User: What surface does this antibody Fv cover on its target, a bacterial DUF4911 domain-containing protein?

Target: MEKTKRFIMSREGIGFFKAILESYEEVALLTVLDGKRGDIQVIFPVCFEETVDGIIADMARFGIAFQEVADV

Starting design: VH: QVQLQQSRAELARPGASVKMSCKASGYTEVSYFYQWVKQRPGQALEWIGYIETSKDYTKNNQKFKDKATLTADKSSSTAYMQLSSLTSDDSAVYYCARSEDIQLYWGQGTTLTVSS VL: DIVLTQSPAILSVTPGDSVSLSCRASQSVDVEVHWYQQRSHESPRLLITYGAFSRSGIPSRFSGNGSGTDFTLNINSVETEDFGMYFCQQHGDDPDTFGGGTKLEIK

In silico complex, binder last:
Amino acid sequence: MEKTKRFIMSREGIGFFKAILESYEEVALLTVLDGKRGDIQVIFPVCFEETVDGIIADMARFGIAFQEVADV
Amino acid sequence: QVQLQQSRAELARPGASVKMSCKASGYTEVSYFYQWVKQRPGQALEWIGYIETSKDYTKNNQKFKDKATLTADKSSSTAYMQLSSLTSDDSAVYYCARSEDIQLYWGQGTTLTVSS
Amino acid sequence: DIVLTQSPAILSVTPGDSVSLSCRASQSVDVEVHWYQQRSHESPRLLITYGAFSRSGIPSRFSGNGSGTDFTLNINSVETEDFGMYFCQQHGDDPDTFGGGTKLEIK
């Protein structure tokens, strides 16, 4: 079973997030929904939710801004 | 550009408590992480923990769970760290750091000396 | 706690030399390593994030690589302003930990 999280991020932040997620073998997939708005979706297996949440919190405390938005 | 001003050097006696401050200016975001580290002379940095001010959430290194209490005041853009039950091992420089715009900004450090 | 072992403890070099500083983790931290410079009597300065990503304003002579347990900070053509302490930090496992540092000093 998979979960989805949706965010608004700056262009630079998206680049960092994508690079970091790619460093973790197959933990999550980042898809850009609207590049102009910085609208992205992160899809991951439920078993990796703790890892994904940890990556998000870690990035935020080192300055990568996230605005989580409702998926619907 | 964020600037962090930490409180002045402290001299304290064993068993006392001190509360240090870290004031931010020039910020543009409402959600902030303030991290605190300890550095004894000639030693590595030790991570104490952080506070996320938008959620009033703190996470401490377990080593400092009963030593350090992290708080913040959003209205004054100031983070605080209280150290309790002081011993000579608490003598160190304490740094705060705040993240913004894919940057990590550091305060100038507060020196604590604990002596009898 | 994850132990970070930095080597060498001291590097004595002449300005213009190129050097590599090692940080080895006791277990995998994936890419969760940051590198800091701390000049004497100054606050730490973040140089490299996530093993390889330079922060804005960091001179291009600084670069990082590595993942898992072995991480390297490279300084190409050391300048006189580069002398000081260099620390690695892992933030891939709770709690964050720092290495003991490498002192870069003039030969």

Expert: It covers a largely helical patch, including Phe16, Ala19, Ile20, Ser23 and Tyr24 on one stretch and Asp58 through Ile64 on another. Numbering runs sequentially along each chain. Nothing here is measured; all structures and binding effects are a model's predictions.

User: Do light-chain Val31Arg and His91Phe together improve recognition?

Expert: Yes, predicted recognition improves. Arg31 reaches the target's Tyr24 as well as Ser23. Phe91 gives up histidine's hydrogen bond to target Asp58 but still lies against Asp58 and Phe62. Neither swap can be credited alone, and both enter the baseline.

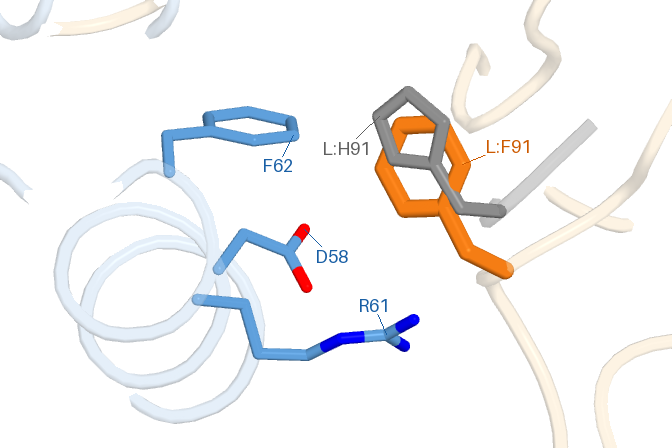
Light-chain His91Phe beside Asp58, Arg61 and Phe62, with the old side chain gray, the new one orange and target residues blue. Only one of the repeated predictions is pictured each time, with dashes for its possible hydrogen bonds; some don't hold up in repeat predictions, and the text doesn't count them.

User: Would you keep or drop heavy-chain Ile102Leu?

Expert: Drop it; modelled binding suffers. Leucine preserves this CDR-H3 position's contacts with target Phe16, Phe62 and Ile64, and adds Glu12. However, neighboring Asp101 loses its backbone hydrogen bond to target Gly63, so isoleucine's branching may support the loop better.

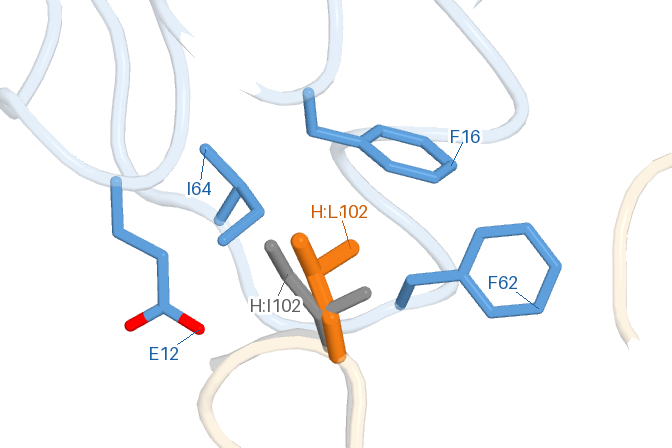
Heavy-chain Ile102Leu with target Glu12, Phe16, Phe62 and Ile64.

User: Is heavy-chain Ser99Leu likely to reinforce the interaction?

Expert: No, it is likely undermined. Serine sits against target Phe62 and hydrogen-bonds to the Arg61 backbone. With leucine, the model cannot place the antibody reliably, perhaps because this spot needs something small and polar.

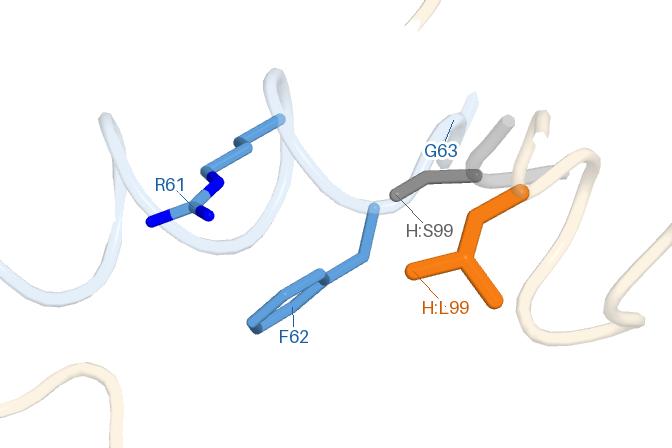
Heavy-chain Ser99Leu with target Arg61, Phe62 and Gly63.

User: Does light-chain Ala52Phe confer better recognition?

Expert: Yes, computed recognition improves. Alanine has no consistent contact, whereas the ring extends from CDR-L2 onto target Ala19, Ile20 and Ser23. Covering this mostly nonpolar helix surface plausibly explains the gain. Phe52 joins the baseline.

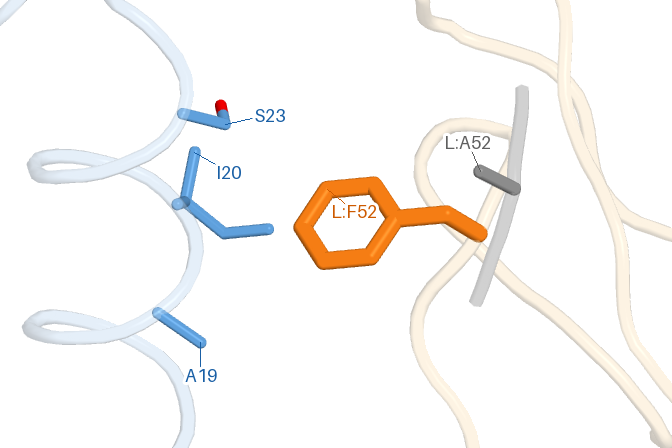
Light-chain Ala52Phe with target Ala19, Ile20 and Ser23.

User: Should light-chain Arg31Lys stay or go?

Expert: It stays in the baseline; predicted binding improves. Both side chains rest on target Ser23 and Tyr24, and lysine actually loses a hydrogen bond to the Ser23 backbone. The contacts don't explain the gain.

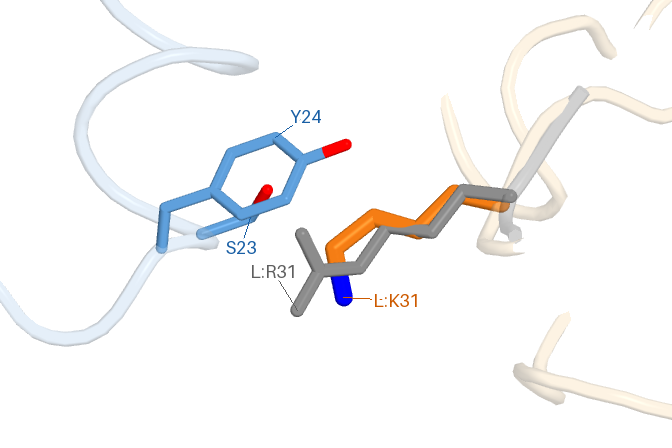
Light-chain Arg31Lys with target Ser23 and Tyr24.

User: Would light-chain Gly51Tyr strengthen the interaction?

Expert: No, it is likely much weakened. Glycine makes no lasting contact, and tyrosine only grazes target Ser23, while heavy-chain Asp101 loses touch with target Glu12. CDR-L2 may need glycine's compactness or backbone freedom here.

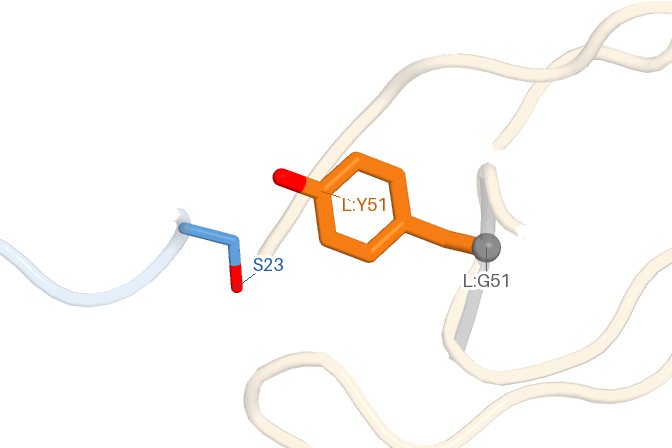
Light-chain Gly51Tyr with target Ser23.

User: Does light-chain His34Trp improve recognition?

Expert: No, predicted recognition worsens sharply. Either ring meets target Phe62, but with tryptophan, light-chain Phe52 slips off target Ala19. The larger ring may crowd the interface, despite new contacts elsewhere.

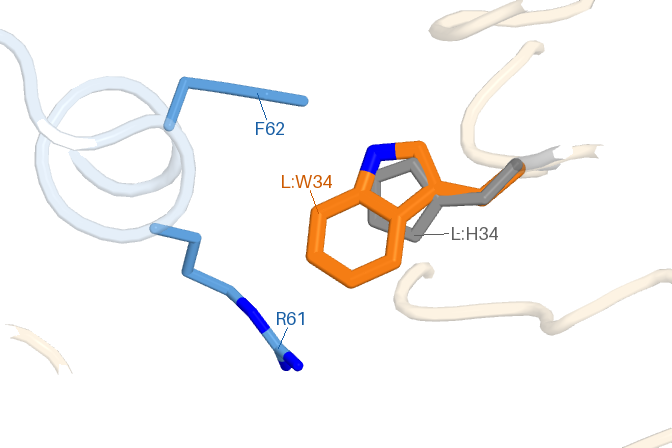
Light-chain His34Trp with target Arg61 and Phe62.

User: Is light-chain Asp30Phe one to keep or drop?

Expert: Drop it; computed binding suffers. Aspartate touches target Tyr24 and hydrogen-bonds to it. Phenylalanine cannot make that bond and finds no stable contact to replace it, which probably accounts for the loss.

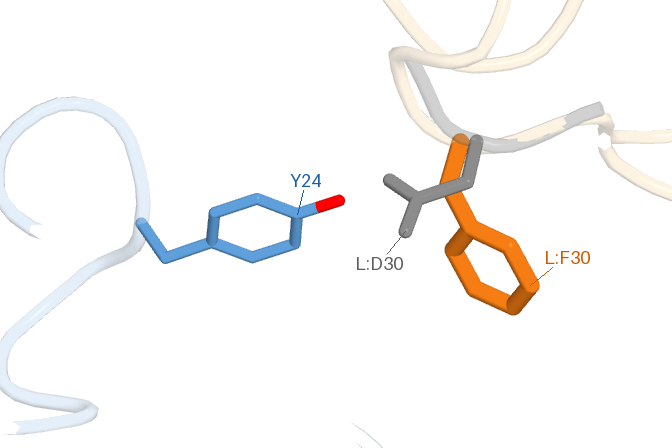
Light-chain Asp30Phe with target Tyr24.

User: Is the interaction reinforced by light-chain Phe53His?

Expert: No, it is likely undermined. Phenylalanine covers target Phe16 and Ala19; histidine keeps Phe16 but trades Ala19 for Ile20. Light-chain Phe52 also leaves Ala19. A polar ring seems a poorer match for this hydrophobic face.

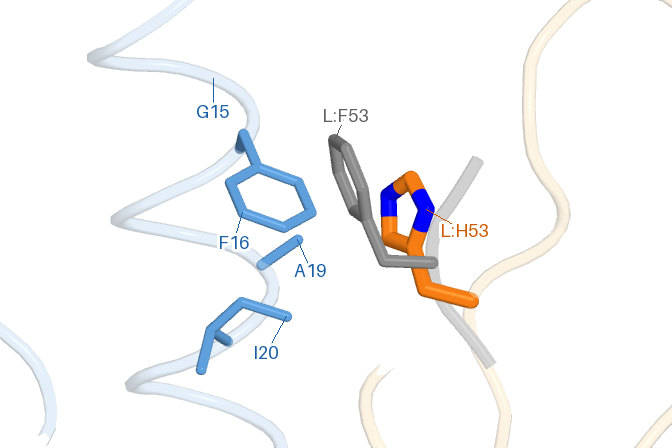
Light-chain Phe53His with target Gly15, Phe16, Ala19 and Ile20.

User: Do heavy-chain Phe33Trp and light-chain Tyr50Phe together improve recognition?

Expert: No, modelled recognition is far worse. Trp33 stays on target Ala60 and Arg61 and adds a hydrogen bond to the Ala60 backbone. Phe50 lacks the hydroxyl that bonds to target Asp58, and exchanges its Ile55 contact for Tyr24. That missing bond is a plausible cause, but the two effects cannot be separated.

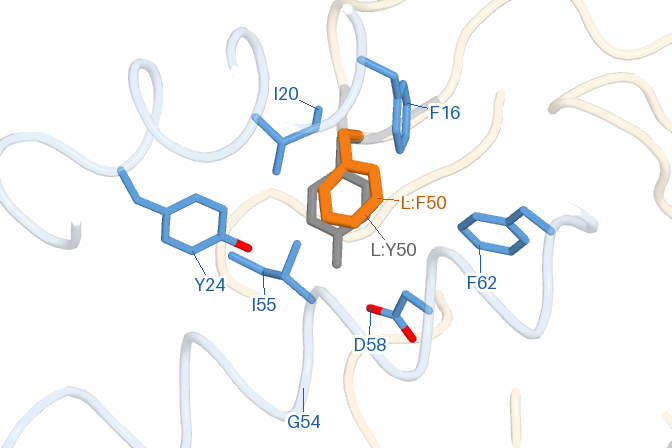
Light-chain Tyr50Phe with target Phe16, Ile20, Tyr24, Gly54, Ile55, Asp58 and Phe62.

User: Would you keep the heavy-chain Gln35Trp variant?

Expert: Either way; predicted binding hardly shifts. Glutamine just brushes target Arg61, and tryptophan leans on it more fully without evident benefit. The baseline retains Gln35.

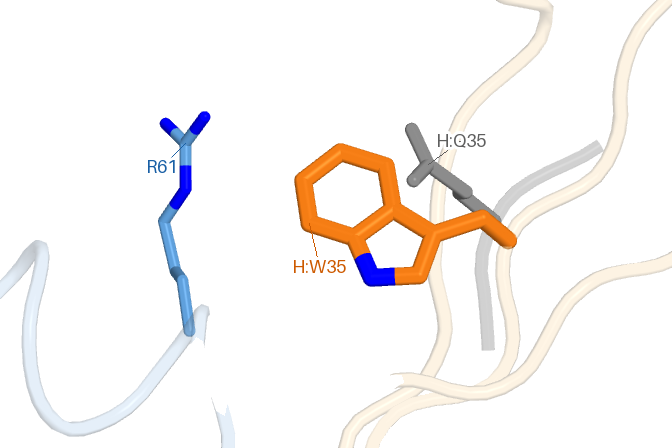
Heavy-chain Gln35Trp with target Arg61.

User: Is light-chain Lys31Tyr likely to reinforce the interaction?

Expert: No, it is likely undermined badly. Tyrosine keeps target Ser23 and Tyr24 and adds a hydrogen bond to the Ser23 backbone, but light-chain Asp30 loses its hold on Tyr24. The rigid ring may dislodge its neighbor.

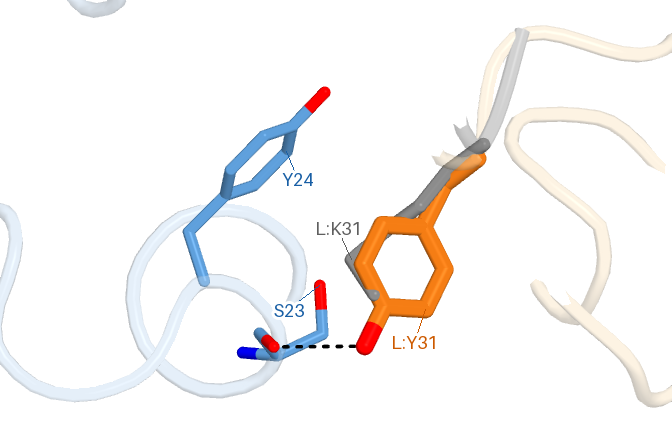
Light-chain Lys31Tyr with target Ser23 and Tyr24.

User: Does light-chain Lys31His give better recognition?

Expert: No, predicted recognition falls steeply. Histidine only skims target Ser23 and Tyr24, and the hydrogen bond from light-chain Asp30 to Tyr24 again disappears. This position appears to prefer a flexible, positively charged chain to a ring.

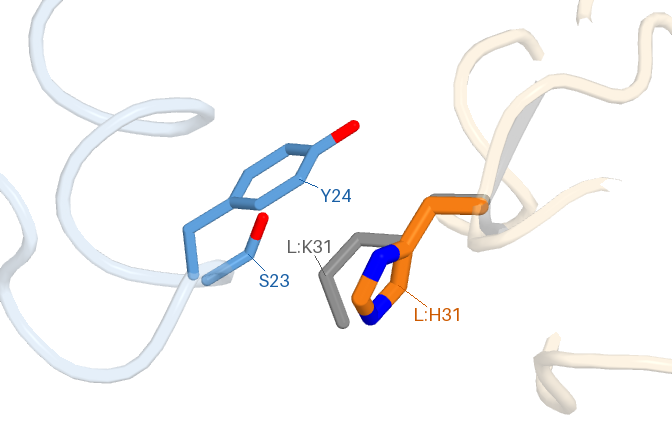
Light-chain Lys31His with target Ser23 and Tyr24.

User: Would you keep or drop light-chain Glu32Arg?

Expert: Keep it; computed binding improves. Glutamate puts a negative charge close to target Asp58, whereas arginine forms a salt bridge with it. Turning repulsion into attraction is the likely reason. Arg32 enters the baseline.

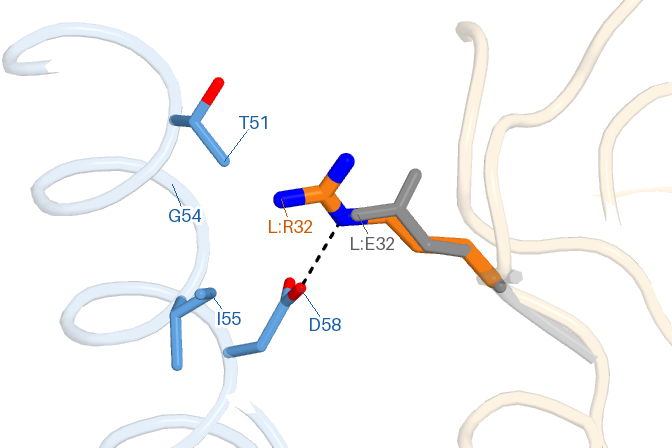
Light-chain Glu32Arg with target Thr51, Gly54, Ile55 and Asp58.

User: Would light-chain Arg32Leu plus Tyr50Asn reinforce the interaction?

Expert: No, it is likely severely undermined, and no trustworthy bound arrangement emerges. Leucine cannot form the salt bridge to target Asp58, and asparagine lacks the ring that spans target Phe16, Ile20, Ile55 and Phe62. Either swap, or both, could be responsible.

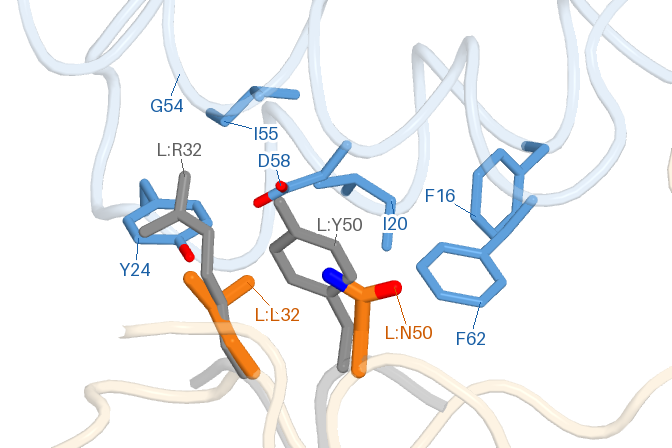
Light-chain Tyr50Asn and Arg32Leu with target Phe16, Ile20, Tyr24, Gly54, Ile55, Asp58 and Phe62.

User: Do heavy-chain Val30Ala and light-chain Arg55Tyr together improve recognition?

Expert: No; predicted recognition is essentially unaffected. Alanine gives up valine's contact with target Ala65, and position 55 exchanges a glancing touch on target Glu12 for one on Phe62. Both positions look peripheral, though their effects could cancel. Neither swap is carried forward.

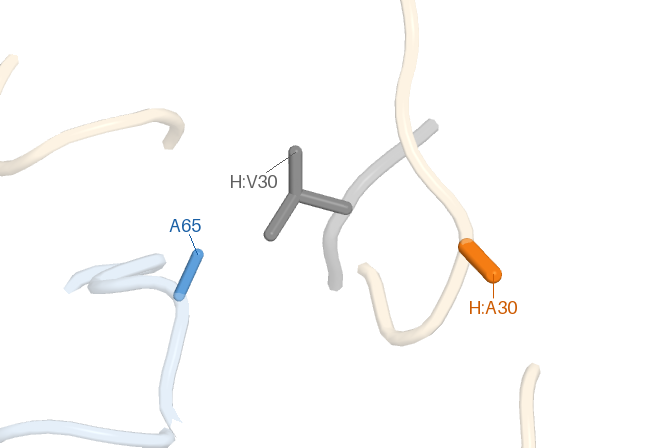
Heavy-chain Val30Ala with target Ala65.

User: Which design is best overall?

Expert: It is the one with light-chain Val31Lys, Glu32Arg, Ala52Phe and His91Phe and an unchanged heavy chain. Its predicted binding is far better than the starting design's, and its interface is modelled with confidence.

Final design: VH: QVQLQQSRAELARPGASVKMSCKASGYTEVSYFYQWVKQRPGQALEWIGYIETSKDYTKNNQKFKDKATLTADKSSSTAYMQLSSLTSDDSAVYYCARSEDIQLYWGQGTTLTVSS VL: DIVLTQSPAILSVTPGDSVSLSCRASQSVDKRVHWYQQRSHESPRLLITYGFFSRSGIPSRFSGNGSGTDFTLNINSVETEDFGMYFCQQFGDDPDTFGGGTKLEIK

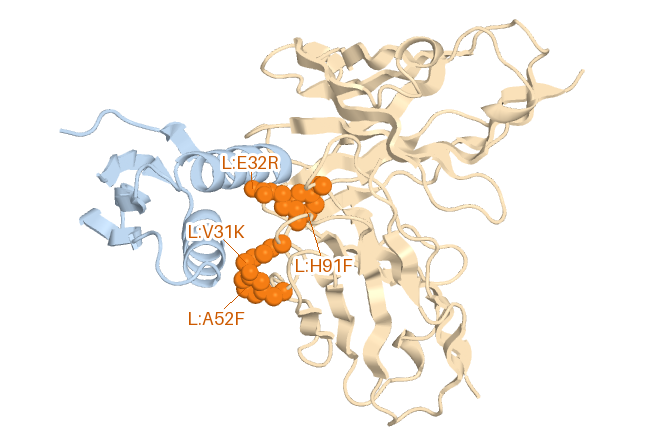
The whole final complex, with the target pale blue, the binder pale orange and side chains that differ from the start as orange spheres.

User: What does this target want from a binder?

Expert: The predictions favor hydrophobic rings at light-chain 52 and 53, covering the target's Phe16, Ala19 and Ile20. Target Asp58 suits a positive partner, light-chain Arg32, alongside the hydroxyl of light-chain Tyr50, although that tyrosine is never changed alone. The target's Ser23 and Tyr24 suit light-chain Lys31, with Asp30 hydrogen-bonding to Tyr24.

Target Phe62 is surrounded by light-chain His34, Tyr50 and Phe91 and heavy-chain Ser99, while heavy-chain Asp101 and Ile102 pair with the target backbone there. Target Arg61 meets heavy-chain Phe33 and forms a salt bridge with light-chain Asp96.

The predictions disfavor negative charge near target Asp58, rings at light-chain 30 and 31, histidine at light-chain 53, leucine at heavy-chain 102, and extra bulk at light-chain 34 and 51 or heavy-chain 99. Added size appears to pay where it reaches available nonpolar surface without disturbing the contacts around it.